Mutating a nanobody against a bacterial S23 ribosomal protein

The target is a bacterial S23 ribosomal protein, or possibly one domain of it: MLYKKILVWGKSHQLTLEVYKLTKLFPKEELFGIVSQIRRASSSVPANIVEGNSRGTVKEYKQFLIQARGSLTETVYFLELSKDLGYIETNDFERLYNLATEVGKMLNSLII

The binder starts as this nanobody: EVQLVESGGGLVQPGGSLTLSCAASGSTSNIKFTAWYRQAPGKKRELVAGIMSSGFTWYMDSVKGRFTISRDNAKNSVYLQMNSLRAEDTAVYYCAAISVRSREDRKHYWGQGTLVTVSS

Modelled complex:
């Protein structure tokens, strides 16, 4: 249990850092568009995991993990858009998509 | 080249509805993403809703459940249905489109904007 909680947070934090790194190269026009949204969505994943871990009931814990999963889905949306717009390379997209998928599987395991 | 023309803005009371329209003309076949942005006086422009060429949509949190983005490919038009309008929705709304011909040939196109005022 504790190891899974640390691992899912760690992987989601890694995803967030990679998003910040890649979006530094995005066009300035996206600063208040795609960049703002993908950074908010990706950072909300580990933030909701931390908030869930601080709660006193299983129900509250799982509610925050469900919110984290929603933020992860939104992150994937903007990753796909960024690839289709040519802002990120296919190899970078695939790497972050795989990381997001790994986080999603861990979240689903903890929610069940 | 793509031109975007917004319409449908106006004055409405809180709780009311408006439909914004964005008609695209010109070389529209490479448009990958169409979105509505808004800018209120003294605030930064913000992305409100978007639709990918695949049909996948996204909404900012404050408008989810109230706004719906849709596309009519036959008319080369994108719409924003705005329901349950609030004073905080008052802004100039801009249609934007991103056309991608290649990795080195991306263009952002902007309409002139349409004013939405939500006031008693």
């Amino acid at each position: 249990m504790l190891y899974k909680k640390i691992l899912v947070w760690g992987k989601s934090h890694q995803l967030t850092l990679e998003v910040y790194k890649l979006t530094k190269l995005f066009p300035k026009e996206e600063l208040f568009g795609i960049v703002s949204q993908i950074r908010r969505a990706s950072s909300s994943v580990p933030a909701n995991i931390v908030e869930g871990n601080s709660r006193g009931t299983v129900k509250e814990y799982k509610q925050f993990l469900i919110q984290a999963r929603g933020s992860l889905t939104e992150t994937v949306y903007f990753l796909e858009l960024s690839k289709d717009l040519g802002y990120i390379e296919t190899n970078d997209f695939e790497r972050l998509y795989n990381l997001a998928t790994e986080v999603g599987k861990m979240l689903n395991s903890l929610i069940i | 080249e793509v031109q975007l023309v917004e319409s449908g803005g106006g004055l409405v009371q809180p709780g009311g509805s408006l439909t914004l329209s964005c008609a695209a003309s010109g070389s529209t076949s490479n448009i990958k993403f169409t979105a509505w942005y808004r800018q209120a006086p003294g605030k930064k422009r913000e992305l409100v809703a978007g639709i990918m060429s695949s049909g996948f949509t996204w909404y900012m949190d404050s408008v989810k459940g109230r706004f719906t983005i849709s596309r009519d490919n036959a008319k080369n038009s994108v719409y924003l249905q705005m329901n349950s309008l609030r004073a905080e929705d008052t802004a100039v709304y801009y249609c934007a489109a991103i056309s991608v011909r290649s990795r080195e040939d991306r263009k952002h196109y902007w309409g002139q904007g349409t004013l939405v005022t939500v006031s008693s």

The site on the target is mostly helical. Its Y77, F78, L81 and L85 offer aromatic and aliphatic surface, with acidic residues such as E30, E74 and E80 nearby. The nanobody's CDR1 meets target L81, CDR2 lies over Y77 and F78, and CDR3 reaches L85, Y87 and E30, while the framework touches target F32 and G33. Residues are numbered sequentially along each chain, not by an antibody scheme.

All structures and outcomes here are computed, and none has been tested by experiment. Each step mutates the baseline, the best design so far, and is compared with it.

Step 1 makes H108A in CDR3, which is predicted to impair binding. The histidine hydrogen-bonds to target E30 and Y87. Alanine's methyl group can do neither, which may explain why the mutant has no reliable modelled position on the target. H108 stays.

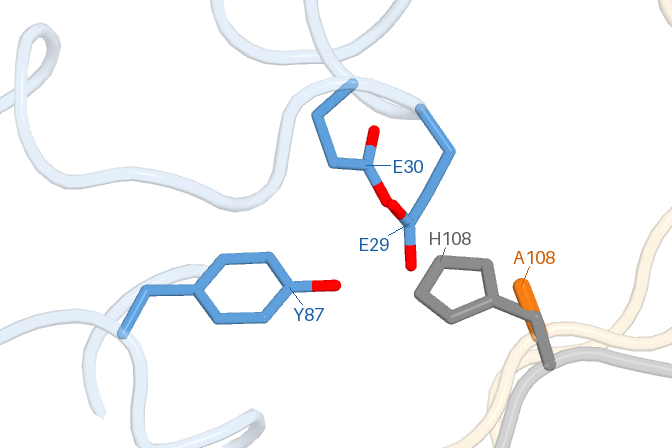
H108A near target E29, E30 and Y87, with the old side chain gray, the new one orange and target residues blue. The close-ups each come from a single predicted structure, whose polar contacts are dashed; the text follows the consensus of the predictions, so the two can differ.

Step 2 combines I98F, V100D and R103L in CDR3 and scores below the baseline. Binder I98 and V100 rest against target L85, and binder R103 forms a salt bridge with target E89. The mutant cannot be placed with confidence. Crowding, a charge beside leucine or the missing salt bridge could each be responsible, and all three mutations are dropped.

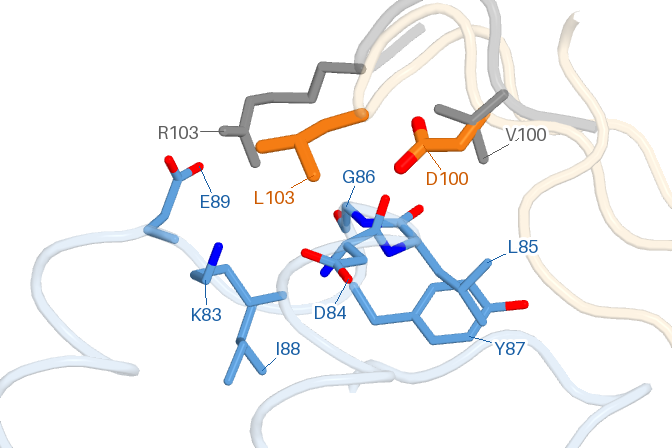
R103L and V100D laid onto the baseline pose, near target D84, L85, Y87 and E89.

Step 3 tries I98V, which is predicted to bind more tightly. Valine is one carbon smaller but still touches target L85. Elsewhere, binder F33 gains contact with target L85, and framework Y37 with target G33. The smaller side chain may let the surfaces settle closer together. I98V enters the baseline.

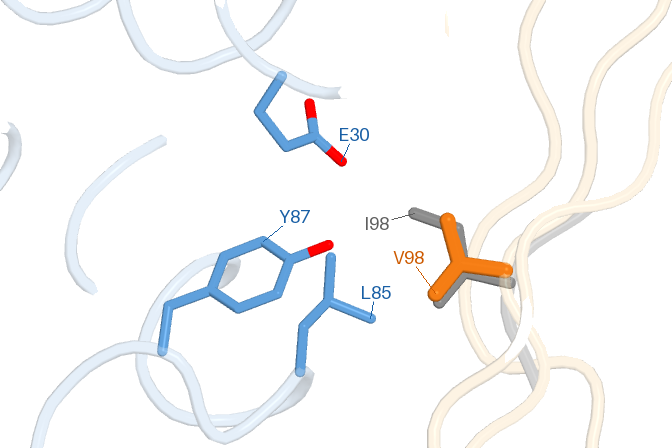
I98V with target E30, L85 and Y87.

Step 4 pairs T57I with W58F in CDR2 and is strongly disfavored by the calculation. Binder T57 only grazes target Y77, whereas W58 lies against target Q37, E74, Y77 and F78 and hydrogen-bonds to E74. Phenylalanine is smaller and lacks the ring NH, making it the likelier cause, but no dependable pose emerges and the mutations are not separated. Neither is kept.

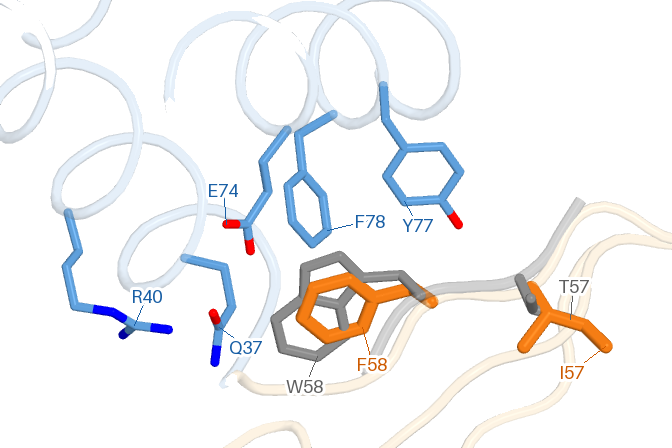
W58F and T57I with target Q37, E74, Y77 and F78.

Step 5 introduces H108Y, which is expected to hurt badly. In this baseline, H108 touches target E29 as well as bonding to E30 and Y87. Tyrosine can also form hydrogen bonds, yet it yields no convincing complex. Taken with the alanine result, this suggests a need for polar atoms at histidine's particular reach. The baseline stands.

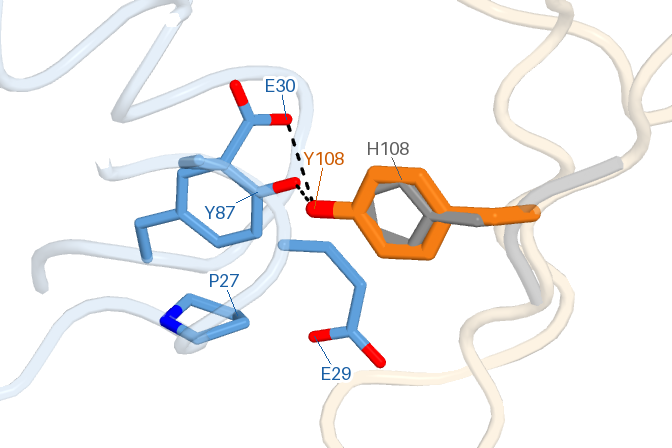
H108Y with target P27, E29, E30 and Y87.

Step 6 makes F33W in CDR1 and F56V in CDR2, and scores far above the baseline. Tryptophan keeps phenylalanine's contacts with target L81 and L85, reaches I34 and hydrogen-bonds to Y77. Binder V56 still touches target Y77, but the backbone hydrogen bond at this position is lost, as is binder W58's packing against target E74. The larger ring with its hydrogen-bond donor plausibly drives the gain, though F33W is not tested alone. Both mutations are carried forward.

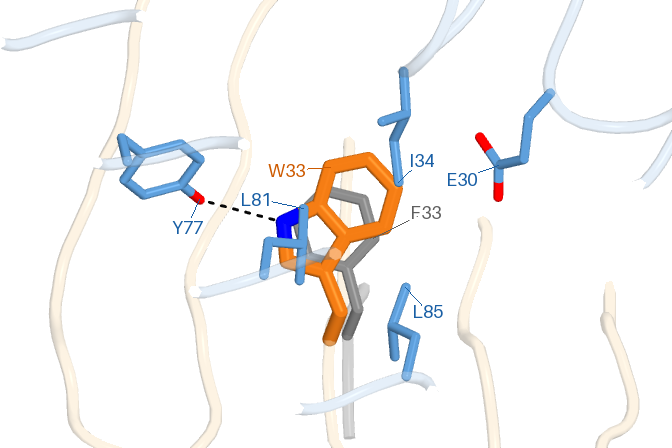
F33W with target I34, Y77, L81 and L85.

Step 7 tests S99R in CDR3, which scores about level with the baseline. Neither side chain holds a lasting contact with the target. Binder R103 loses a hydrogen bond to the backbone of target G86, apparently at little cost. The baseline is unchanged.

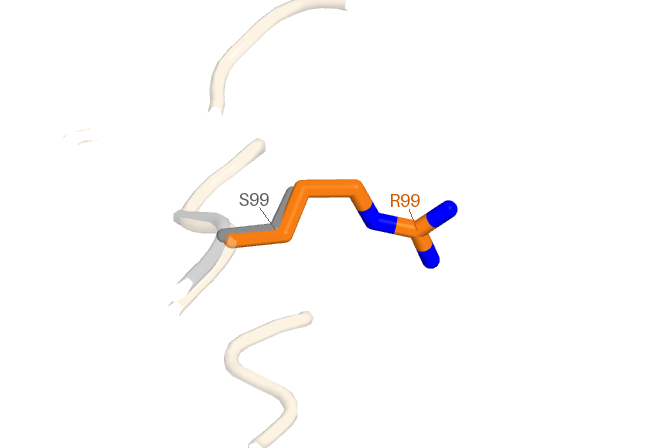
S99R, with no target residue close enough to draw.

Step 8 combines W33S and T57Y and is predicted to bind much more weakly. Serine cannot cover target I34, L81 and L85 as tryptophan does, while tyrosine adds bulk where threonine only brushes target Y77. With no trustworthy pose, the blame cannot be divided. Both are discarded.

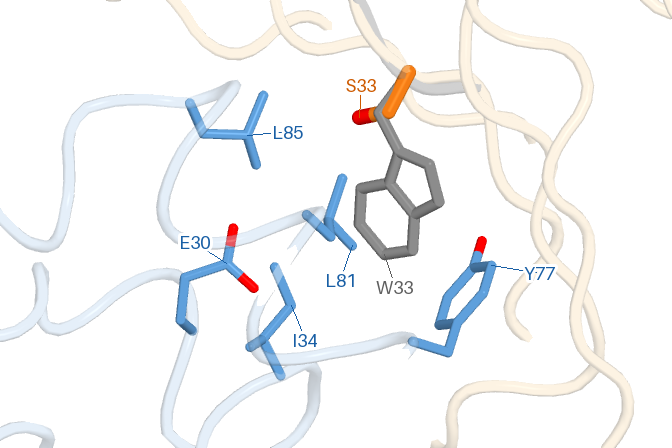
W33S laid onto the baseline pose, near target I34, Y77, L81 and L85.

Step 9 brings in W58R and R106S, and scores far below the baseline. Arginine lacks the broad ring that binder W58 sets against target Q37, Y77 and F78. In CDR3, R106 bonds to the backbone of target L85 and leans on Y87, probably beyond serine's reach. Either loss could explain why the model finds no settled arrangement, and neither mutation is retained.

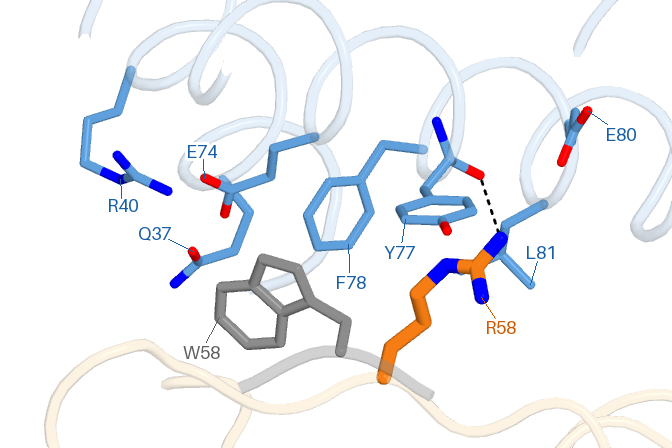
W58R with target Q37, R40, E74, Y77 and F78.

Step 10 makes W33T alone, which is predicted to impair binding severely. The mutant has no reliable pose, and here a single position is responsible. Threonine is presumably too short to span target I34, L81 and L85 or to bond to Y77, so the serine in step 8 may also have been enough to cause that drop. W33 remains.

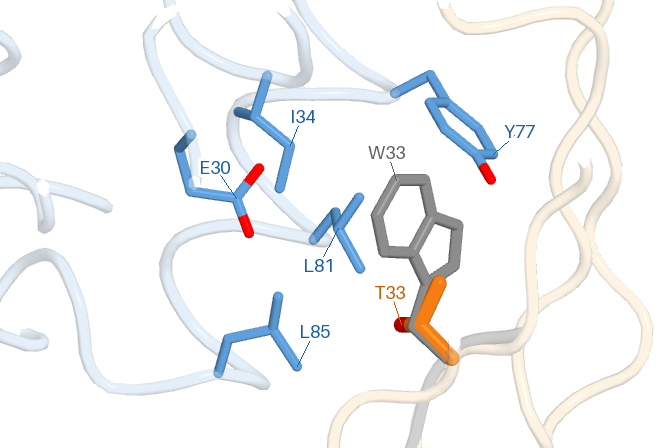
W33T laid onto the baseline pose, near target I34, Y77, L81 and L85.

Step 11 tries K107R in CDR3 and is expected to make little difference. The positive charge is conserved, and neither residue engages the target steadily. Binder R103 again loses its bond to the backbone of target G86. The baseline stays as it is.

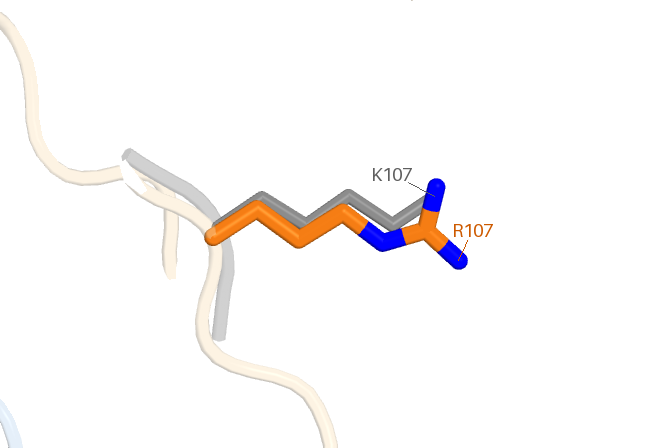
K107R, with no target residue near enough to show.

Step 12 combines T57N, W58R and V100L, and the calculation strongly disfavors it. The mutations alter a glancing contact with target Y77, the tryptophan's packing and bond to target E74, and a contact with target L85, respectively. No clear pose results. W58R is shared with step 9 and is the natural suspect, although it is not isolated. The set is dropped.

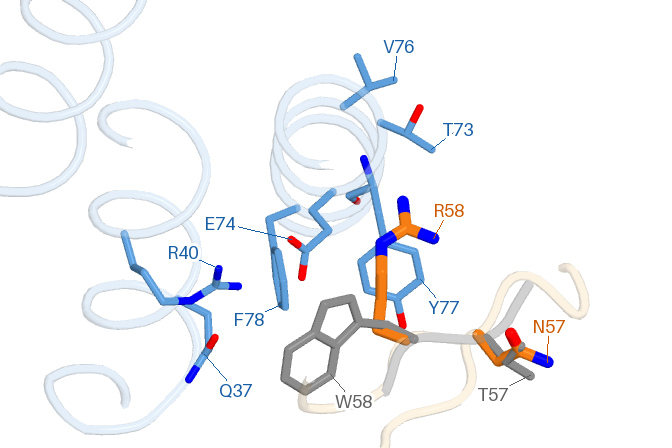
W58R and T57N laid onto the baseline pose, near target Q37, E74, Y77 and F78.

Step 13 pairs K32G in CDR1 with R106Y and is expected to hurt greatly. Glycine removes a side chain that touches target L85 and may loosen the loop. Tyrosine puts a rigid ring where flexible arginine reaches the backbone of that same leucine. The complex is too uncertain to distinguish these effects, and neither mutation is adopted.

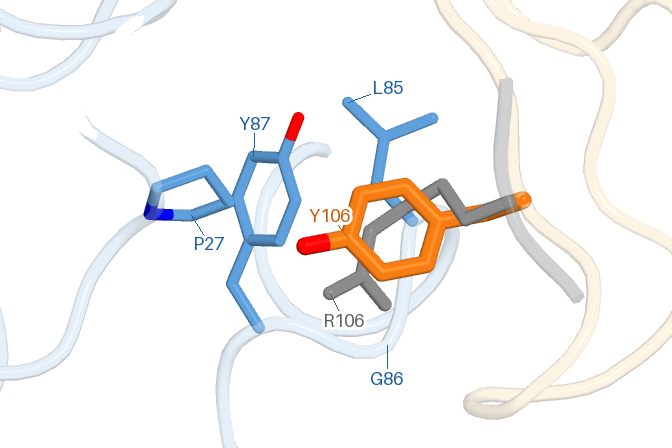
R106Y laid onto the baseline pose, near target P27, L85, G86 and Y87.

Step 14 makes R106L, which is predicted to bind more weakly. Leucine sits against target L85 and Y87 but cannot make arginine's hydrogen bond to the L85 backbone. Binder W33 also loses touch with target L85, while binder W58 regains packing against target E74. Nonpolar contact seems an incomplete substitute for the polar link, so R106 is kept.

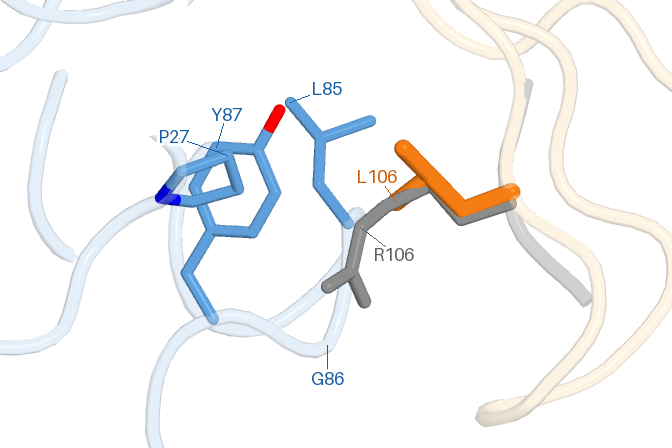
R106L with target P27, L85, G86 and Y87.

Step 15 combines V56R, S99R and K107R and is predicted to improve binding. Binder R56 keeps valine's contact with target Y77, restores the backbone hydrogen bond to it and adds a salt bridge with target E80. Binder R99 and R107 make no stable contact, and R103 loses its bond to target G86. Since S99R and K107R are each about neutral alone, V56R probably supplies the gain. All three join the baseline.

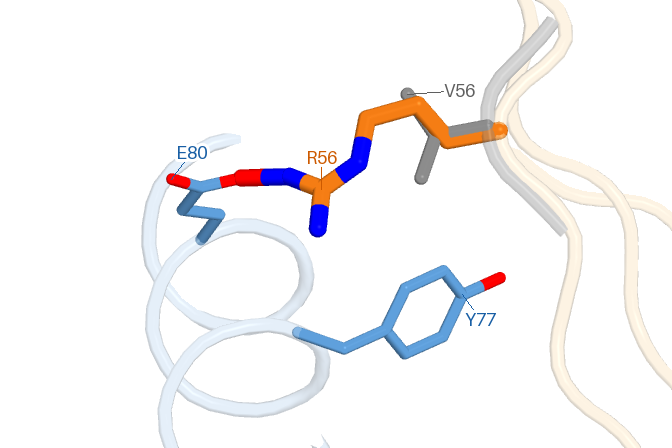
V56R with target Y77 and E80.

Step 16 makes R56H, V100Q and H108Y, and scores far below the baseline. Histidine is unlikely to keep the salt bridge with target E80, and glutamine brings a polar group to target L85. The mutant cannot be positioned reliably. H108Y, strongly disfavored alone in step 5, could account for the result, so little is learned about the other two. None is kept.

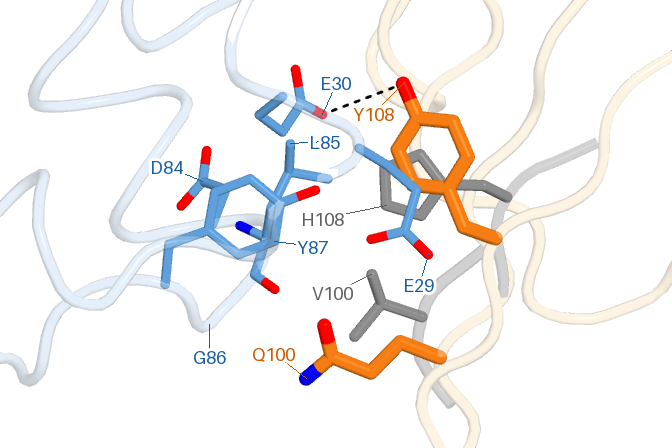
H108Y and V100Q with target E29, E30, L85 and Y87.

The best design comes from step 15. It carries F33W, F56R, I98V, S99R and K107R, has a confidently modelled interface and scores far above the starting nanobody: EVQLVESGGGLVQPGGSLTLSCAASGSTSNIKWTAWYRQAPGKKRELVAGIMSSGRTWYMDSVKGRFTISRDNAKNSVYLQMNSLRAEDTAVYYCAAVRVRSREDRRHYWGQGTLVTVSS

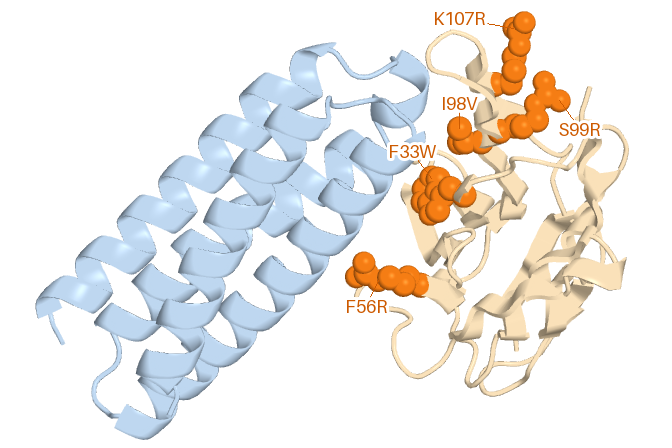
The final complex, with the target pale blue, the binder pale orange and side chains that differ from the start as orange spheres.

Against this target, the predictions favor large aromatic side chains over the nonpolar helical surface: binder W33 on target I34 and L81, and binder W58 on target Q37, Y77 and F78, with a hydrogen bond to E74. Beside target L85 they favor a compact aliphatic residue at binder position 98, where valine scores above isoleucine. Binder V100 shares that contact, although it and W58 are changed only in combinations.

Around this core, the predictions favor polar side chains with specific partners: binder R56 for target E80, R106 for the backbone of target L85, and H108 for target E30 and Y87. Arginine without a partner, at binder position 99 or 107, is expected to add little. The calculations argue against small polar residues at binder position 33, against replacing H108 and probably W58, and against trading R106's hydrogen bond for nonpolar contact alone.